Biochemist: The target is a bacterial CoA-binding domain-containing protein: MVENRPAATIRPVYDTLWRMDRESEKIARILRRSQVIAVVGASPRPERPSYLVARYLIGQGFRVIPVRPRVSEVLGRRCYPRLEDIPGNVDIVDVFRRPEACPDVARSAAVIGAGALWLQQGIISDEAAEIAAAAGLDVVMDRCIKVAHREMAR

The starting binder is: MTLEEARRQFRRDQREALAEAQARGRGGERPLRALAEINREVRRNRGRMTEEDFERAYERIRRILQ

Structure prediction before any mutation:
């Protein structure tokens, strides 16, 4: 007894799971190739998500570079006022900024030659994604890098 | 100026030029890809760049963004 179901009948569920797998593979590739993560909008206040995510990434062995104007240090790391001020290479630009600021951050990420632009959970900017993609950066949007890393590391 | 200061200035000038070009409708896919290629070259040579080399790289970028 063999029954063929049209692919279209199960396609919505299968397409959703297929997209999730491909996104997970992209995220895993980005995280595996990366050592240096610039956290834009990093806060020195321990209760803020940008602080907690930066602390997690440090604990996992990443070199974390906080970026925020008028702050000298976050989590014992020298904080730079702008991405352009970072002296070495940056693999991921991890963004905790309002969507309106994201296009400027994408321009800075392109100029410094970062490998990926990562907009944190709740942050959506199609313009920033377009700028980064056009410059050859991988783009992750509306996703917490800490959660993604935990999922990959399991 | 120091090499690090020249590199920071190069990056800042470039970012500003890109923002201005995009406001004029010039900073689309082809210019951004060319800019990215120049920046990869600069990054590969970071220990060998002089101030004059950064000036030349910036002039190349400015022409792309015209």
């Amino acid at each position: 007894m063999v029954e063929n179901r049209p692919a279209a009948t199960i396609r919505p569920v299968y397409d959703t799971l297929w997209r999730m797998d491909r996104e997970s593979e992209k995220i895993a590739r980005i995280l595996r190739r990366s050592q240096v993560i610039a956290v834009v909008g990093a806060s020195p206040r321990p209760e803020r998500p940008s602080y907690l995510v930066a602390r997690y990434l440090i604990g996992q062995g990443f070199r974390v570079i906080p970026v925020r104007p008028r702050v000298s240090e976050v989590l014992g790391r020298r904080c730079y006022p702008r991405l352009e001020d970072i002296p070495g290479n940056v693999d991921i630009v991890d963004v905790f900024r309002r969507p309106e600021a994201c296009p400027d951050v994408a321009r800075s990420a392109a100029v410094i030659g970062a490998g990926a632009l990562w907009l944190q959970q709740g942050i959506i900017s199609d313009e920033a994604a377009e700028i980064a993609a056009a410059a050859g950066l991988d783009v992750v949007m509306d996703r917490c890098i800490k959660v993604a890393h935990r999922e990959m590391a399991r | 100026m120091t090499l690090e200061e020249a590199r920071r200035q190069f990056r800042r000038d470039q970012r500003e030029a890109l923002a201005e070009a995009q406001a004029r409708g010039r900073g689309g896919e082809r210019p951004l890809r060319a800019l990215a290629e120049i920046n990869r070259e600069v990054r590969r040579n970071r220990g060998r760049m002089t101030e004059e080399d950064f000036e030349r790289a910036y002039e190349r970028i400015r022409r792309i963004l015209q």

Structural biologist: All structures and binding effects here are model predictions, so experiments might show something different.

Biochemist: Binder R12 pairs with target D85, near target R82. Binder R15 pairs with target E84 and D104 and hydrogen-bonds to S108. Is R12Q/R15Q predicted to bind better?

Structural biologist: No, predicted worse, with no reliable placement on the target. Neutral glutamines cannot form salt bridges, which probably matters at this acidic patch.

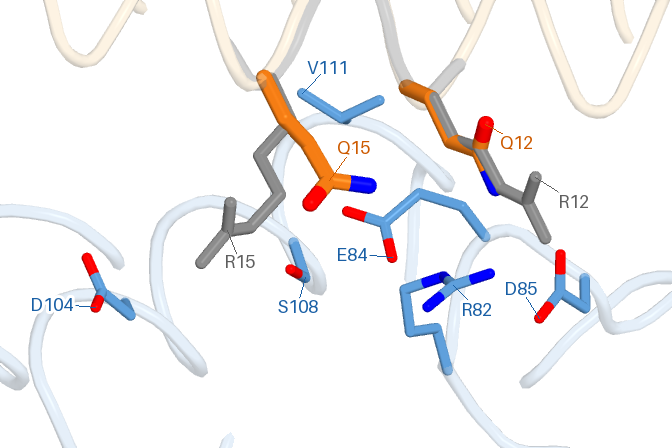
R12Q/R15Q overlaid on the earlier pose near target E84, D85 and D104, with old side chains gray, new ones orange and target residues blue. Each close-up shows one of several predicted models, with close polar atoms joined by dashes; the text counts only contacts that most of the models share.

Biochemist: Binder E4 grazes target P87, L35 target A110 and V111, and R46 target N89. Estimate the effect of E4A/L35R/R46Y.

Structural biologist: It is predicted to impair binding severely, and the docking becomes uncertain. A long, charged side chain at 35 may suit that nonpolar surface poorly, though the edits aren't separated.

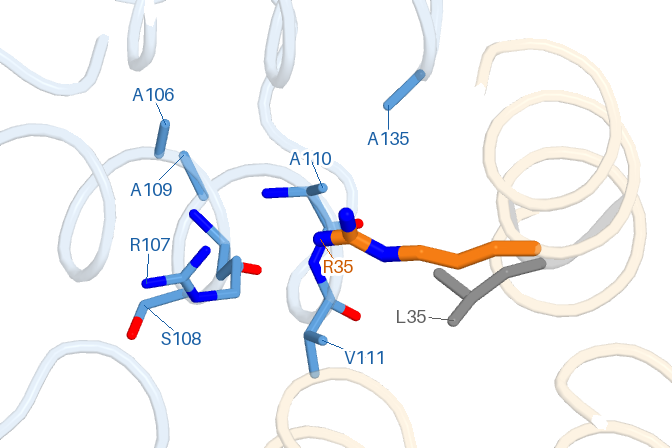
L35R overlaid on the earlier pose near target A110 and V111.

Biochemist: How would you classify L35I alone, at that same lightly touching position?

Structural biologist: Predicted binding increases, making it the current lead. I35 has no lasting target contact, but binder E4, R11 and R43 gain hydrogen bonds to the target backbone. The branched side chain may subtly reseat the helices.

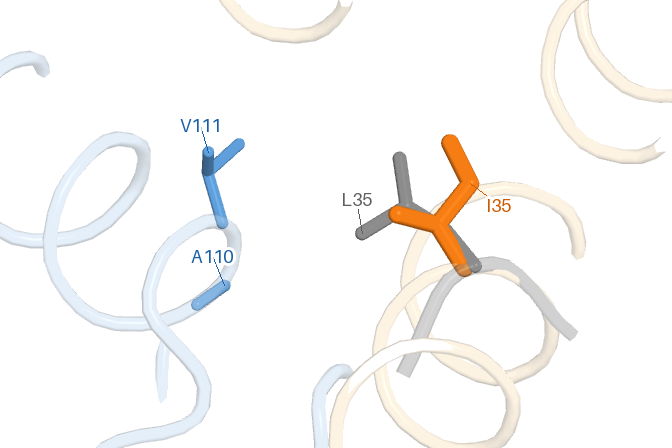
L35I beside target A110 and V111.

Biochemist: Binder E55, in the third helix, sits away from the interface. Is E55R predicted to be better?

Structural biologist: No, predicted far worse. R55 doesn't engage the target either, and although binder R12 loses contact with target R82, that hardly explains the drop.

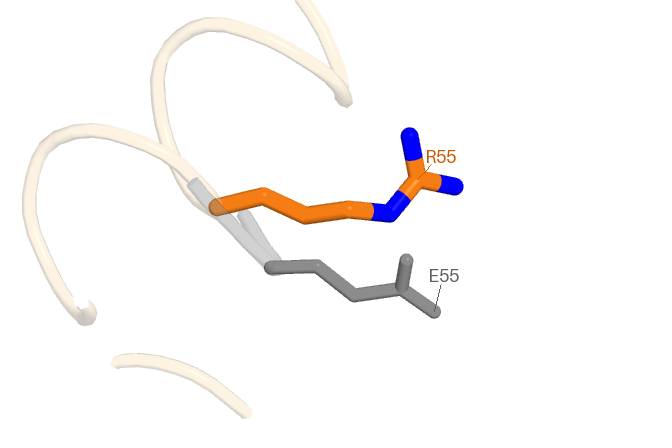
E55R, with no target residue close enough to show.

Biochemist: What is your estimate for R11L/Q22E/R44E/E55R? Binder R11 lies against target E84 and I112 and bonds to nearby backbone, Q22 rests on target R107, and the other two make no steady contact.

Structural biologist: It is predicted to improve binding, and all four edits carry forward. L11 nestles against target E84, V111 and I112, while E22 forms a salt bridge with target R107. Nonpolar packing and charge pairing plausibly both help, and E55R is tolerable in this company.

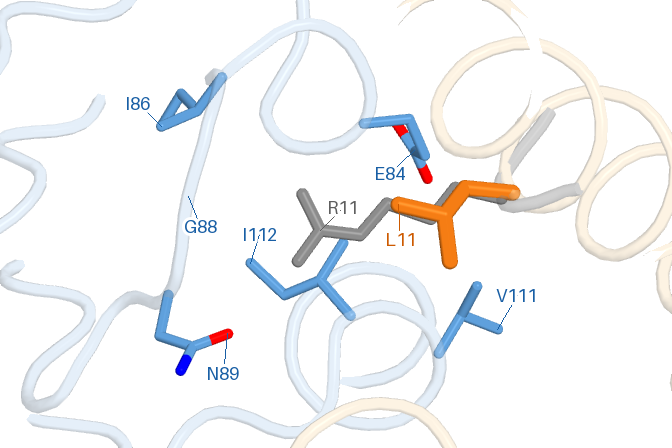
R11L beside target E84, V111 and I112.

Biochemist: Binder D13, G28 and F54 all lack steady target contacts. Classify D13E/G28R/F54Y.

Structural biologist: Predicted binding decreases sharply, with no dependable pose. The old contacts offer no explanation.

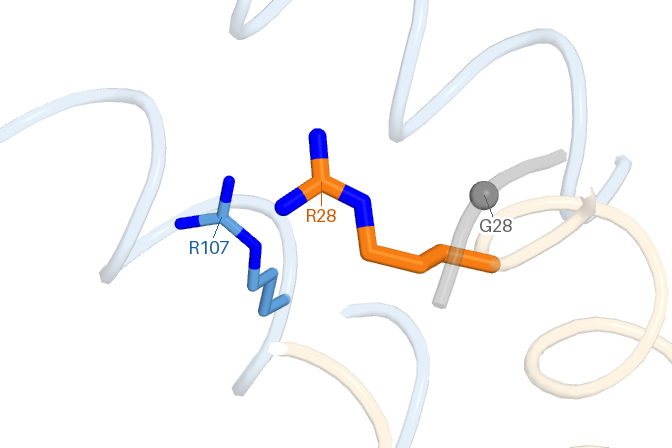
G28R near target R107.

Biochemist: Binder Q14 leans on target V111, while P31 and A57 are off the interface. Is Q14K/P31V/A57L predicted to bind better?

Structural biologist: Yes, predicted better, and it becomes the current lead. The pose shifts, K14 hydrogen-bonds to the backbone of target V111, and binder R15 regains a salt bridge to target E84. Replacing proline might also steady the second helix.

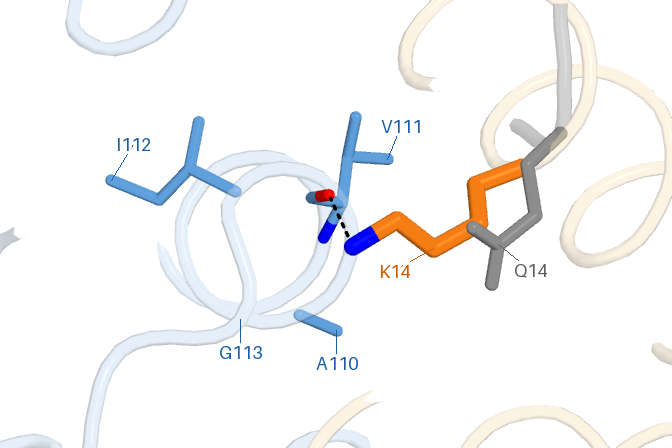
Q14K near target V111, with the old binder overlaid on the new pose.

Biochemist: Binder R15 engages target E84, S108 and V111, L18 rests on target R107, and R43 contacts target A114 and G115. Estimate the effect of R15L/L18F/R43K.

Structural biologist: It is expected to impair binding greatly, and the placement is unresolved. Leucine cannot supply the polar bonds of R15, which is one plausible cause.

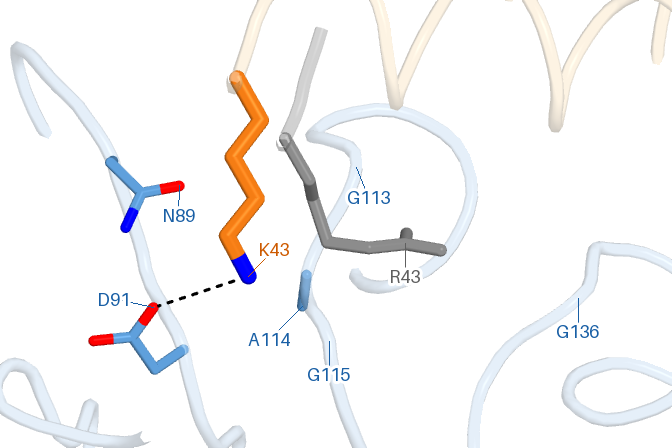
R43K near target A114 and G115.

Biochemist: Classify L11F/R15I/R43F, which replaces those same arginines and the binder leucine touching target V111.

Structural biologist: Predicted binding is greatly decreased, again without a trustworthy pose. Losing the charge at 15 is a recurring suspect, though the bulky rings could contribute.

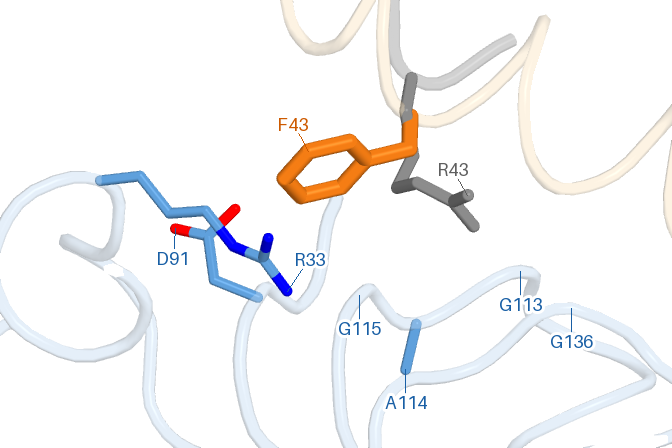
R43F near target A114 and G115.

Biochemist: Is D13E/G28R predicted to be better? Neither binder residue has a steady contact in the current lead.

Structural biologist: Yes, predicted better, and both are kept. In a shifted pose, R28 pairs with target E127 and lies against I131, apparently outweighing its closeness to positive target R107. E13 stays off the interface. This casts suspicion on F54Y in the earlier mutant, although the background has changed too.

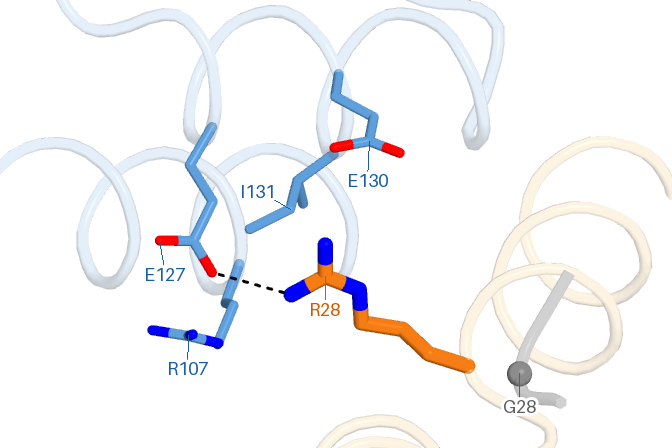
G28R among target R107, E127 and I131, with the old binder overlaid on the new pose.

Biochemist: Binder R8 forms a salt bridge with target D85, and L11 sits against target V111 and I112. Your estimate for R8I/L11K?

Structural biologist: It is predicted to impair binding. I8 loses touch with the target, while K11 keeps the packing and bonds to the backbone of target E84 and I86. Those nonpolar neighbours may prefer leucine to a charged residue, but I8 could share the blame.

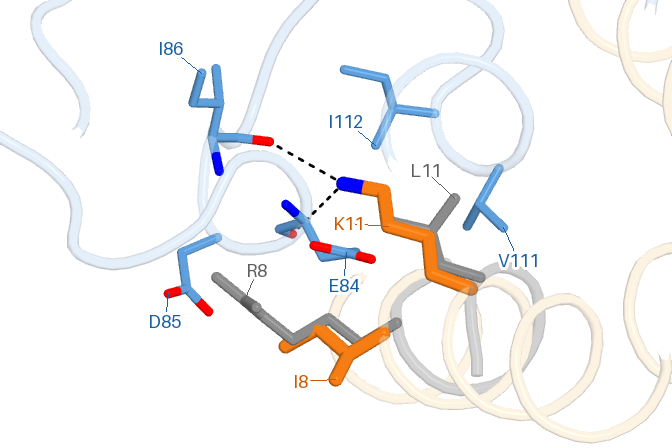
R8I/L11K near target E84, D85, V111 and I112.

Biochemist: Binder K14 and R15 both touch target V111, with R15 also bridging target E84 and D104. Binder L32 and A36 meet the target's I131, A134 and A135 patch. Classify K14E/R15K/L32Y/A36S.

Structural biologist: Predicted binding decreases steeply, and no convincing pose emerges. Lysine may not reproduce arginine's spread of bonds, and hydroxyl groups may suit the nonpolar patch poorly, but no edit is isolated.

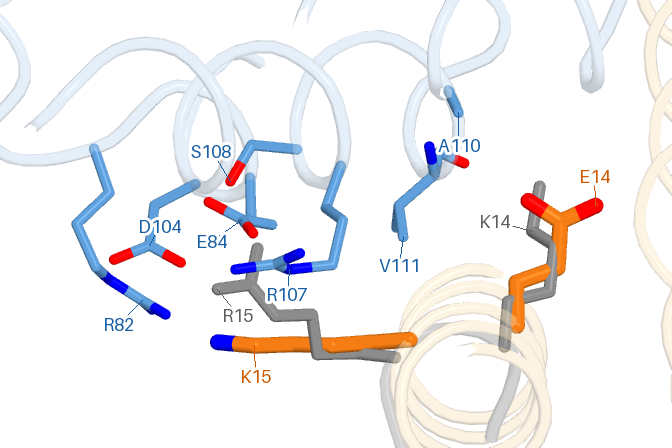
K14E/R15K near target E84, D104 and V111.

Biochemist: Binder D53, in the third helix, doesn't engage the target. Is D53S predicted to be better?

Structural biologist: No, predicted comparable, so the current lead stands. S53 stays clear of the target too.

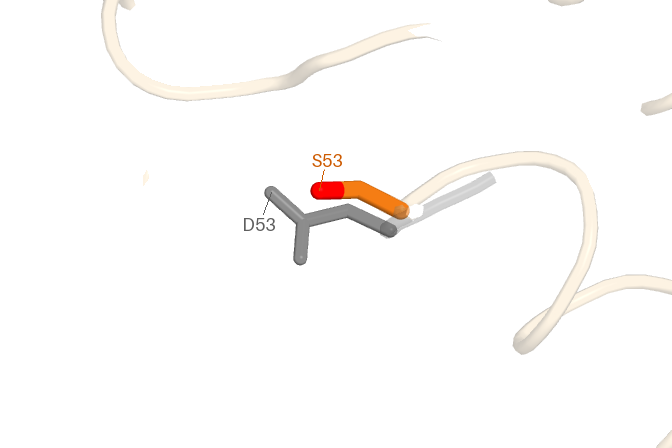
D53S, with no target residue within drawing range.

Biochemist: Estimate the effect of R8Q/I64V. Binder R8 pairs with target D85, and I64 is off the interface.

Structural biologist: It is expected to maintain binding, and isn't adopted. Q8 only brushes target E84 and V64 makes no lasting contact, so that salt bridge seems dispensable.

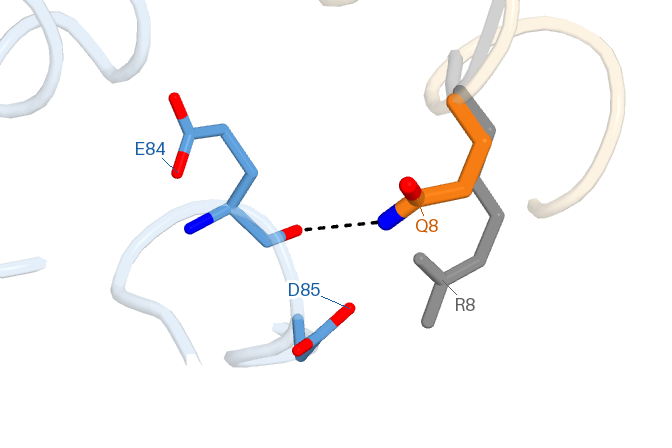
R8Q beside target E84 and D85.

Biochemist: Classify R8Q/F10L/I61M. Binder R8 still pairs with target D85, while F10 and I61 lack steady contacts.

Structural biologist: Predicted binding increases, giving a new current lead. Q8 hydrogen-bonds to the backbone of target E84, and binder I35 now packs against target A110. L10 and M61 remain off the interface, but may adjust the helical packing, since R8Q brought no gain alongside I64V.

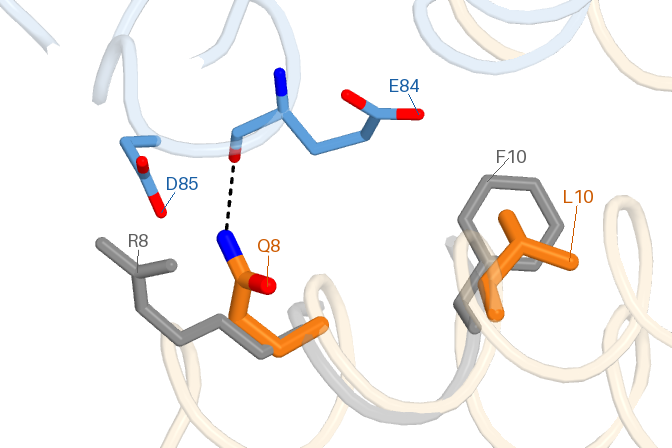
R8Q/F10L near target E84 and D85.

Biochemist: Binder Q8 has that backbone bond, E29 skims target A134, and A36 rests on target A135. Is Q8H/E29A/A36P predicted to be better?

Structural biologist: No, predicted far worse. H8 loses the bond and A29 its slight contact. P36 still touches target A135, but proline may distort the helix, consistent with binder I35 moving from target A110 to V111.

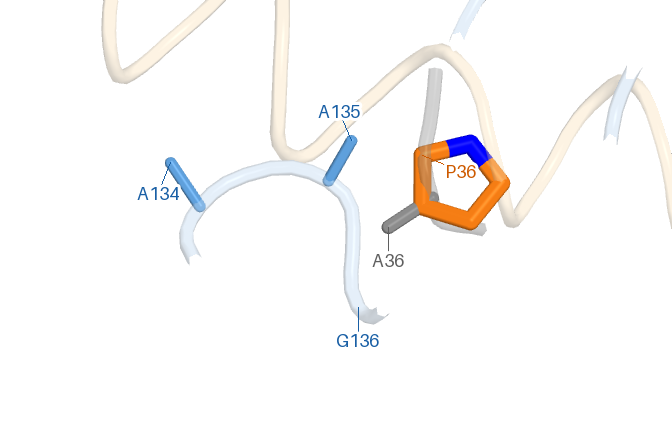
A36P beside target A134 and A135.

Biochemist: Binder R15 pairs with target E84 and D104, E22 pairs with target R107, and R43 grazes target G113 and A114. Estimate the effect of R15Q/E22Q/R43F.

Structural biologist: It is predicted to impair binding. Q15 retains only its packing on target V111, Q22 hardly reaches target R107, and F43 makes no lasting contact. The lost salt bridges are the probable cause.

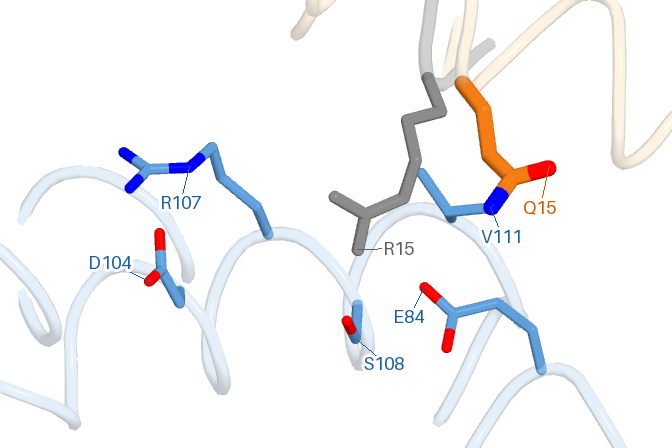
R15Q near target E84, D104 and V111.

Biochemist: Which design comes out best overall?

Structural biologist: The one that added R8Q/F10L/I61M. It is predicted to bind far better than the start, with a confidently modelled interface: MTLEEARQQLLREKREALAEAEARGRGRERVLRAIAEINREVRENRGRMTEEDFRRLYERMRRILQ

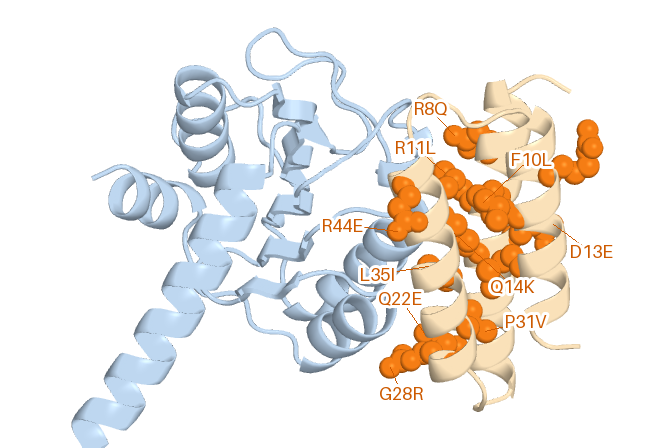
The final complex, with the target pale blue, the binder pale orange and side chains that differ from the start as orange spheres.

Biochemist: What does this target want from a binder?

Structural biologist: The predictions favor complementary charges around nonpolar packing, supplied by the first two helices. Binder R15 reaches target E84, D104 and S108, and every mutant replacing it fares worse, though always with other edits. An acid at binder 22 meets target R107, and arginine at 28 meets target E127.

Aliphatic side chains suit the packing positions: binder L11 on target V111 and I112, L18 along target R107, I35 on target A110, and L32 and A36 on the target's I131, A134 and A135 patch. Polar binder residues R7, Q8, K14 and N39 bond to the target backbone, and R46 to target N89.

The predictions argue against neutralizing 15 and 22, adding charge at 11 or 35, and putting proline at 36, although that evidence comes from combined edits. Positions away from the interface need care too, as E55R shows that their predicted effect can be large and depend on the accompanying edits.